The binder, a nanobody, covers a largely hydrophobic surface of 3-hydroxyacyl-[acyl-carrier-protein] dehydratase from Bacteroidales, formed by loops, a strand and part of a helix.

Target sequence: MELLNNFFTIKSVETAGESANYTVSLNAGHAIYKAHFPEMPVTPGVCIIQMAVELLSYQLEKKLNIQTIKNVKFLSVISPDETPEVGYSIQGVKEADGVVEAKVTVASGEKTFAKISLICKTA

Starting nanobody: EVQLVESGGGLVQAGGSLRLSCVASGIQYDLLYMAWYRQPPGNERDWVATIVEERIRYADSVKGRFTVSRDNAKNTLYLQMNSLEPEDTATYYCWDNMAQIWGQGTLVTVSS

The two are predicted to dock like this:
Amino acid sequence: MELLNNFFTIKSVETAGESANYTVSLNAGHAIYKAHFPEMPVTPGVCIIQMAVELLSYQLEKKLNIQTIKNVKFLSVISPDETPEVGYSIQGVKEADGVVEAKVTVASGEKTFAKISLICKTA
Amino acid sequence: EVQLVESGGGLVQAGGSLRLSCVASGIQYDLLYMAWYRQPPGNERDWVATIVEERIRYADSVKGRFTVSRDNAKNTLYLQMNSLEPEDTATYYCWDNMAQIWGQGTLVTVSS
């Protein structure tokens, strides 16, 4: 499933050494937000993880598939109505033998929505 | 892999009570966005209640009779059903928005 330029778009990227901090914009009109809780659209957890993989893939200019979600913590829900732009901080990127590892923090200002540790394989 | 298993259904007399449980396995996160739905025999699946973080909403037909609660330490979502009526007869499903998955359902039959 590809979400980039459909479900979300990259607004900006700031790099510092080996880290990258993305600001992404969520498409609040996307069909994924047709929820059974009608006055509060919520970004599904699987989408939050897939966005991290797609940003890592964008950063490395490689197709990546999730091999293992080593660790994930969802600390708060992301509603595009409240948080139309979200920060993805990708750090600790390691690439060896067709395997890519990264740690991702999803946040806006002082609020952290998720922390994700990924293991992916190059396609 | 995330799986949801509902339990606690059964046969109950009108006016009675039941408590349903939905146990999540394979979860690496709190149950942030969960819902209960029900499917009466021969009908479409209807929304019953939703919990999103601290906010809870109920369908008008169950307000005041049903209560949703959550125990993240046990990865369990609950539905306490009081003052049951024959029209509450249905298969009850839990749904996890974060994982986009349904449970297998538990049948509740309310007799008059």

Residues are numbered sequentially along each chain, not by an antibody scheme. On the target, the site includes F37, M40, V42 and P44 in one loop, G45 and V46 in the helix, V72 to F74 in the strand and L75 to V77 just beyond it. All structures and binding outcomes here are computed predictions, not measurements. Each variant is made from the parent, the best design so far.

Problem: Binder N97, in CDR3, only grazes target V42, P44 and G45. What does N97V do?

Solution: The modelled interaction gets weaker, so N97 stays. The variant has no reliable placement on the target. Valine is hydrophobic like these neighbours, but its branch next to the backbone may fit poorly.

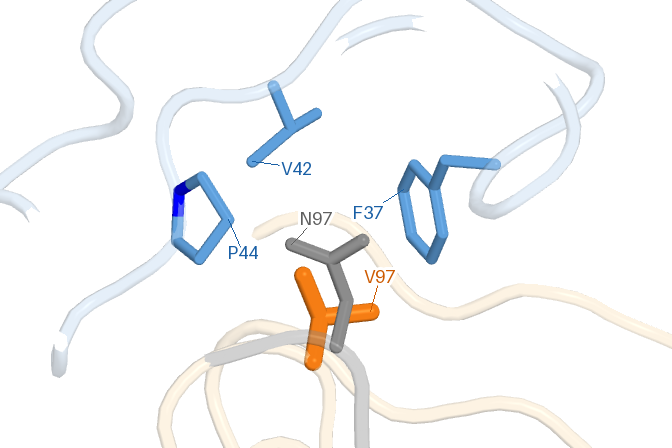
N97V beside target F37, V42 and P44, with the old side chain gray, the new one orange and target residues blue. These views use one predicted model apiece and draw its polar contacts as dashes; only those that persist from model to model count as bonds in the text.

Problem: Binder Q28, in CDR1, rests on target V72, while N97 brushes the target around P44. How does Q28D/N97L fare?

Solution: The pair weakens the modelled interaction and is dropped. No dependable pose emerges. A charge beside hydrophobic target V72 could be costly, but the two changes cannot be judged separately.

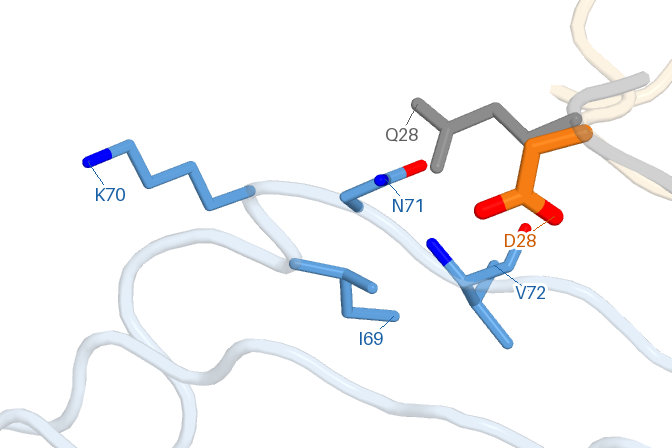
Q28D, overlaid on the parent's pose, near target I69, K70, N71 and V72.

Problem: Binder Y33, in CDR1, lies against target F37 and V42, and R57, in CDR2, also meets F37. What follows from Y33W/R57S?

Solution: Predicted binding is weaker, and the parent stands. The variant's position is uncertain. Tryptophan may crowd the target loop, though the serine could also contribute.

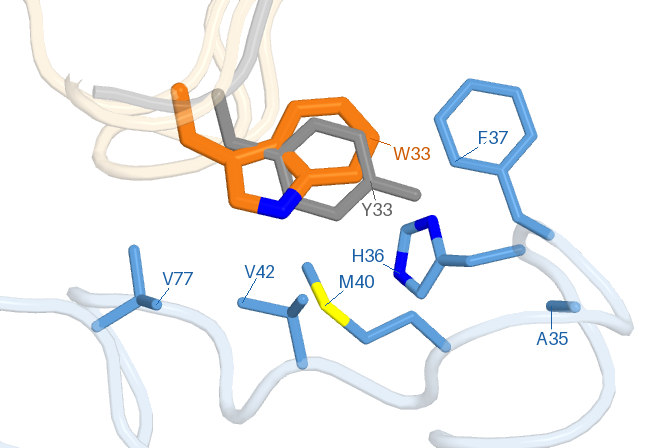
Y33W among target A35, H36, F37, M40, V42 and V77.

Problem: What if R57A alone removes the binder arginine that leans on target F37?

Solution: The modelled interaction gets stronger, and this becomes the parent. A57 makes no lasting contact, but binder framework residue W47 now meets target F37. Trimming the arginine probably lets the aromatic rings approach each other, which also casts suspicion on Y33W in the previous variant.

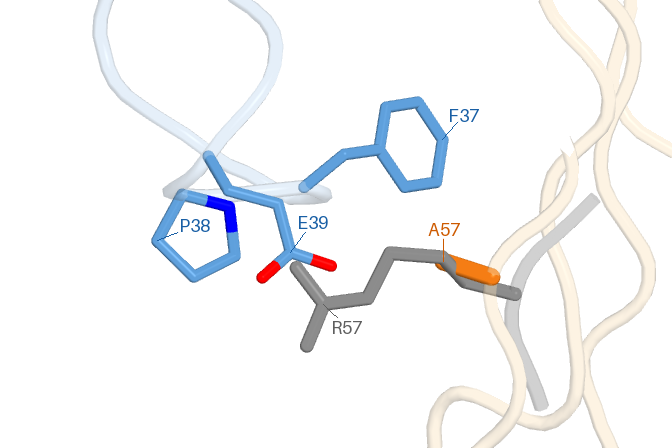
R57A near target F37, P38 and E39.

Problem: In the binder's CDR3, N97 skims target V42, P44 and G45, and A99 scarcely reaches target V46. What comes of N97L/A99F?

Solution: The modelled interaction strengthens, and both changes are kept. L97 sits against target H36, V42 and P44, and F99 against target V72 and F74. Binder I27 also gains V72, while binder Y29 leaves F74 and E53 packs less against target S76. The added hydrophobic burial probably outweighs these losses, though neither change can claim the credit alone.

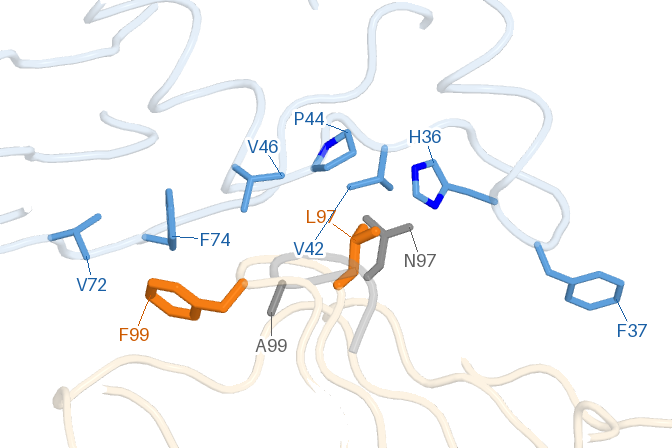
N97L/A99F with target H36, F37, V42, P44, V46, V72 and F74.

Problem: Binder L97 now touches target H36, V42 and P44. How does L97V compare?

Solution: The modelled interaction is much weaker, so leucine stays. Once again, valine here yields no trustworthy pose. Hydrophobicity alone seems insufficient, and leucine's reach and shape probably matter.

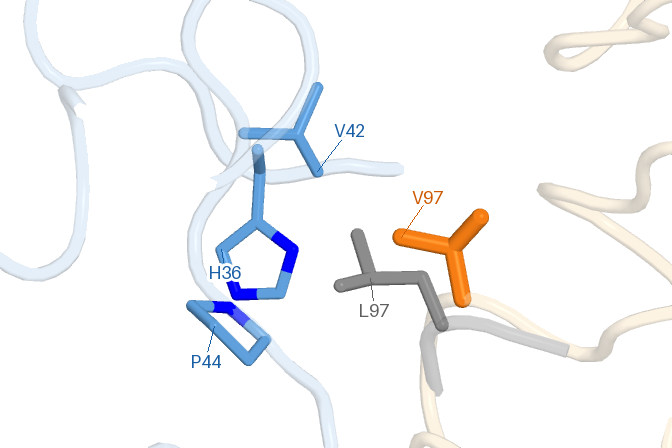
L97V beside target H36, V42 and P44.

Problem: Binder Y33 contacts target V42. M98, in CDR3, lies on target G45 and F74 and forms backbone-to-backbone hydrogen bonds with G45 and V46. What does Y33H/M98I do?

Solution: Predicted binding weakens sharply, and neither change is kept. The complex is too uncertain to read. Branched isoleucine might disturb the backbone pairing, or the smaller histidine might cover the target loop less well.

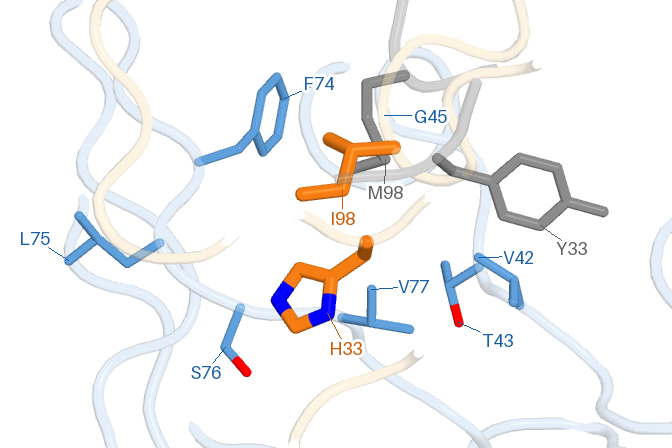
Y33H/M98I with target V42, T43, G45 and F74 to V77.

Problem: Binder L32, in CDR1, nestles against target F74, L75, S76 and V77. What is the effect of L32S?

Solution: This single change makes the modelled interaction far weaker and is discarded. No convincing pose remains. Small, polar serine presumably cannot replace the hydrophobic surface that leucine buries.

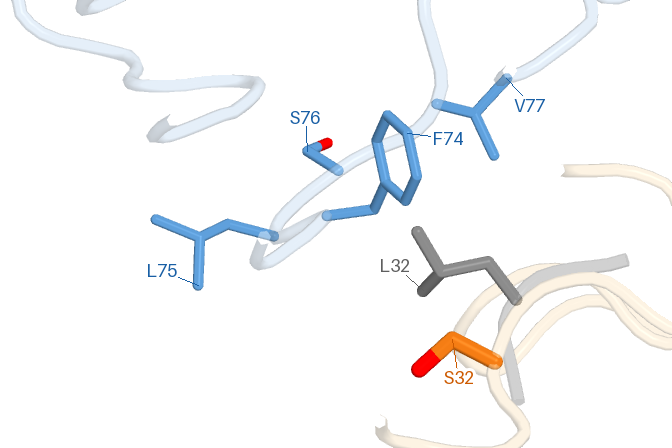
L32S facing target F74, L75, S76 and V77.

Problem: Binder L32 covers target F74 to V77, and V52, in CDR2, touches target M40 and V77. What happens with L32V/V52P?

Solution: A much weaker modelled interaction leaves the parent in place. The variant cannot be placed with confidence. Valine may be too short, or proline may distort CDR2.

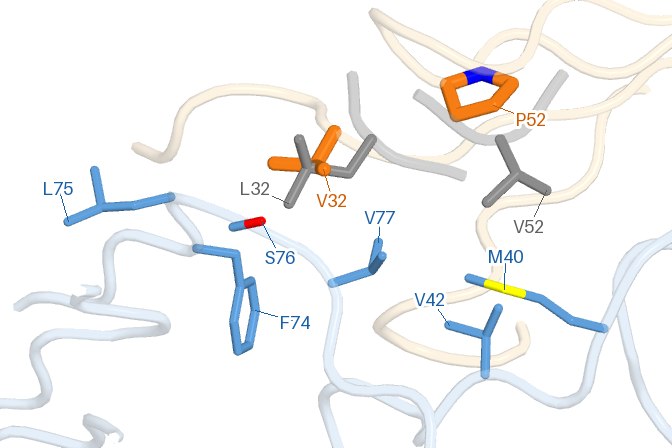
L32V/V52P near target M40, V42 and F74 to V77.

Problem: Binder E53, in CDR2, hydrogen-bonds to target S76 and the backbone of V77 and rests against V77, on the stretch that binder L32 covers. How does L32F/E53R fare?

Solution: The modelled interaction gets far weaker, and the pair is set aside. With no reliable pose, the cause is open: phenylalanine may be too bulky, or arginine may forfeit the glutamate's hydrogen bonds.

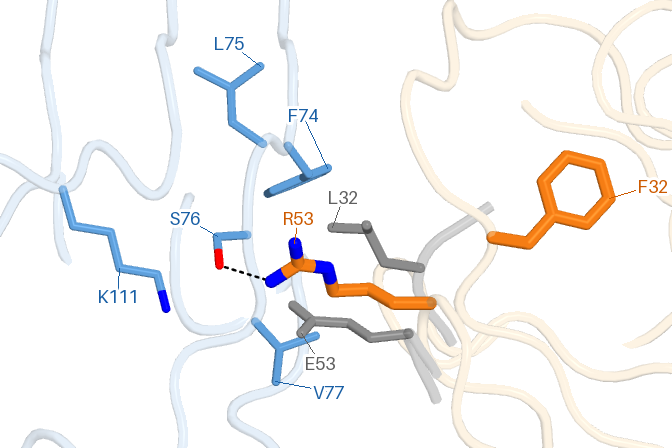
L32F/E53R with target F74 to V77 and K111.

Problem: Binder D30, in CDR1, makes only glancing contact with target F74, and R55, in CDR2, lies on target M40. What does D30R/R55K bring?

Solution: Predicted binding gets stronger, and both changes carry forward. R30 hydrogen-bonds to the backbone of target L75, binder Y29 settles against target K73 and L75, and K55 has no persistent contact. The new bond plausibly steadies CDR1, although R55K may contribute too.

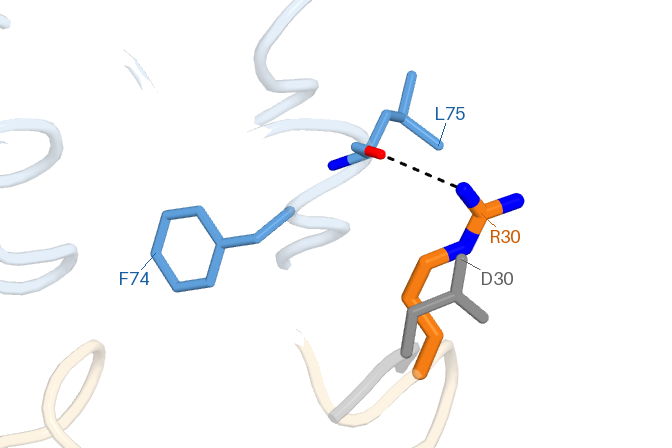
D30R beside target F74 and L75.

Problem: Binder Q100, in CDR3, sits against target P44 and V46. What results from Q100L?

Solution: The modelled interaction becomes much weaker, so glutamine stays. L100 touches target F37 and P44 but leaves V46. Binder Y29 loses target K73 and L75, and binder F99 loses target V72. Leucine may favor a different contact that shifts the binder away from the strand.

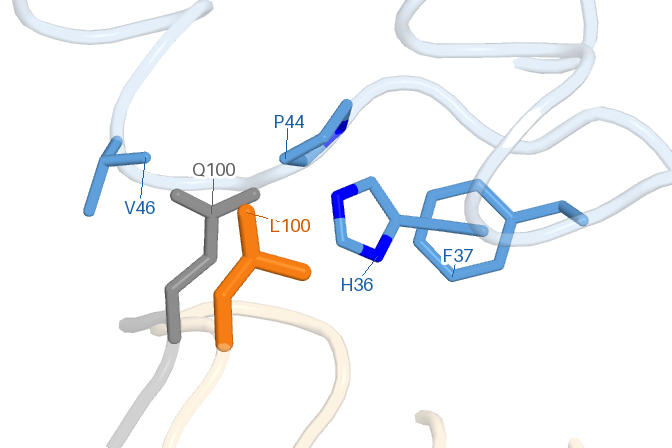
Q100L among target H36, F37, P44 and V46.

Problem: Binder L32 spans target F74 to V77, and its neighbour Y33 meets target F37 and V42. What about L32P/Y33L?

Solution: The pair greatly weakens the modelled interaction, and the parent is retained. No clear binding arrangement is predicted. Proline could bend CDR1, while leucine gives up an aromatic ring beside target F37.

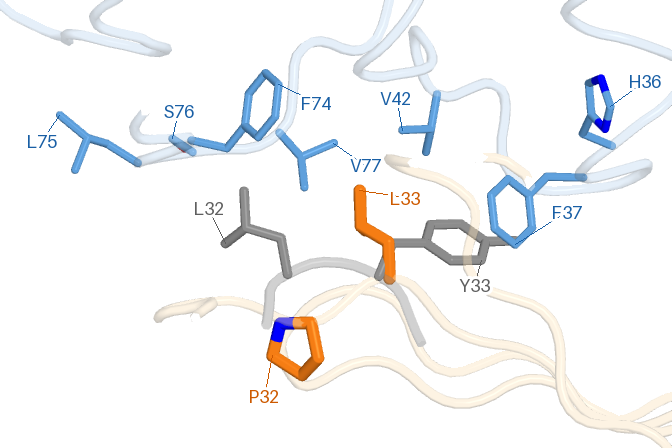
L32P/Y33L with target H36, F37, V42 and F74 to V77.

Problem: Binder Y29 lies on target K73 and L75, and R30 bonds to the backbone of L75. How does Y29R/R30I turn out?

Solution: Predicted binding is weaker, and both changes are dropped. R29 finds no steady partner, and I30 touches target L75 but cannot make the side-chain hydrogen bond. A new contact between binder I27 and target N71 apparently does not compensate.

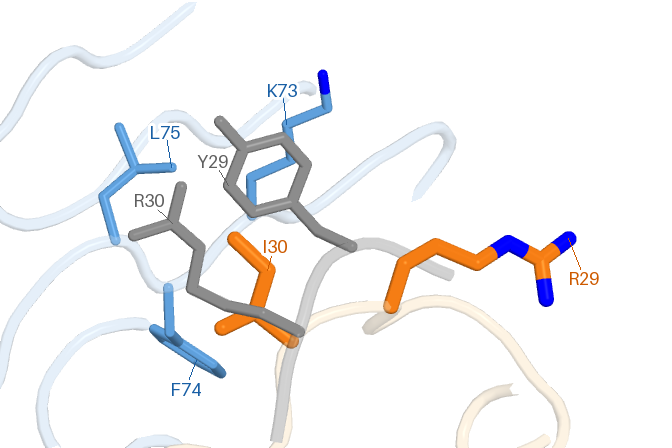
Y29R/R30I beside target K73, F74 and L75.

Problem: What if R30G alone removes the binder side chain that bonds to the backbone of target L75?

Solution: The modelled interaction weakens, so R30 remains. G30 merely brushes target F74. Binder Y29 trades target K73 and L75 for packing and a backbone hydrogen bond with F74. Binder E53 gains packing against target S76, while binder L97 loses target P44. This suggests that arginine helps position CDR1 as well as supplying its own bond.

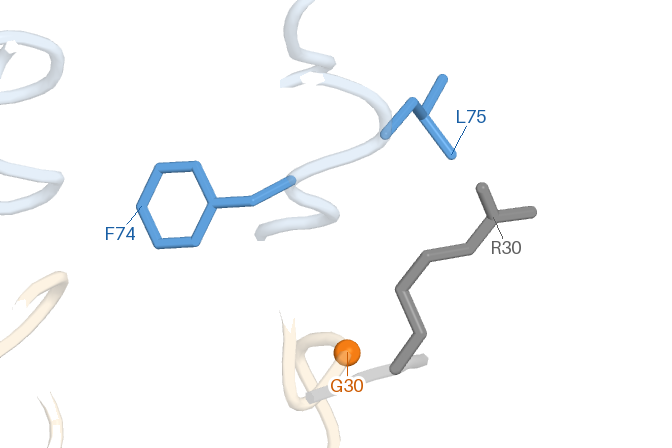
R30G near target F74 and L75.

Problem: Neither binder Q28, in CDR1, nor I56, in CDR2, holds a steady target contact in the parent. What does Q28W/I56T do?

Solution: The modelled interaction gets stronger, and both changes are kept. Neither W28 nor T56 touches the target consistently, so the contacts do not explain the gain.

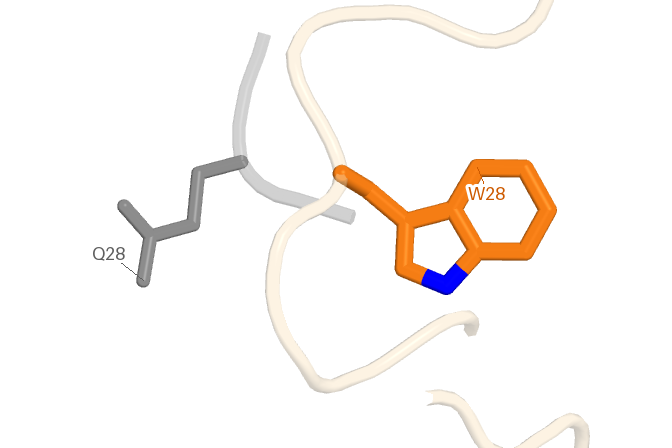
Q28W, with no target residue close enough to be drawn.

The best design overall carries Q28W/D30R/R55K/I56T/R57A/N97L/A99F. Its modelled interaction is far stronger than that of the starting nanobody, and its interface is predicted with confidence.

Final sequence: EVQLVESGGGLVQAGGSLRLSCVASGIWYRLLYMAWYRQPPGNERDWVATIVEEKTAYADSVKGRFTVSRDNAKNTLYLQMNSLEPEDTATYYCWDLMFQIWGQGTLVTVSS

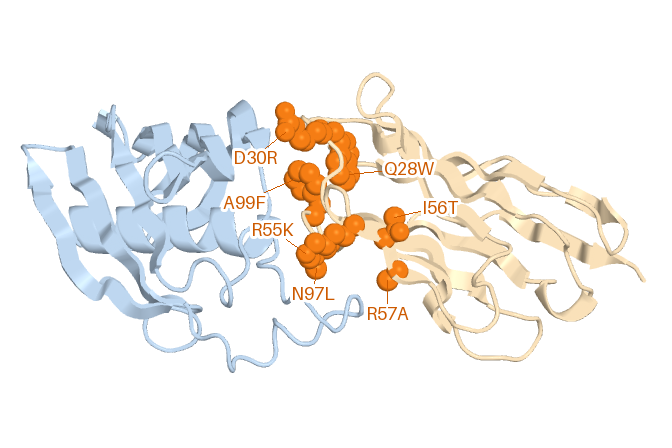
The final complex, with the target pale blue, the binder pale orange and side chains that differ from the start as orange spheres.

The predictions favor closely fitted hydrophobic side chains, supported by hydrogen bonds to the target's backbone. In the binder's CDR3, that means leucine at 97 against target V42 and P44, together with an aromatic ring at 99 against target V72 and F74. Binder M98 pairs its backbone with target G45 and V46, and glutamine at 100 suits target P44 and V46.

In CDR1, they favor leucine at 32 across target F74 to V77, tyrosine at 33 against target F37 and V42, and tyrosine at 29 with a hydrogen-bonding arginine at 30 around target L75. In CDR2, V52 and E53 meet target V77, with E53 also bonding to target S76, and a small alanine is preferred to arginine at 57. Binder positions 29, 33, 52, 53, 98 and 99 change only in pairs, so their individual needs are less certain.

The clearest things to avoid, on these predictions, are valine at 97, serine at 32, glycine at 30 and leucine at 100, and every variant that replaces binder L32 has much weaker predicted binding. Extra hydrophobicity appears to help on this surface only where the side chain's shape fits.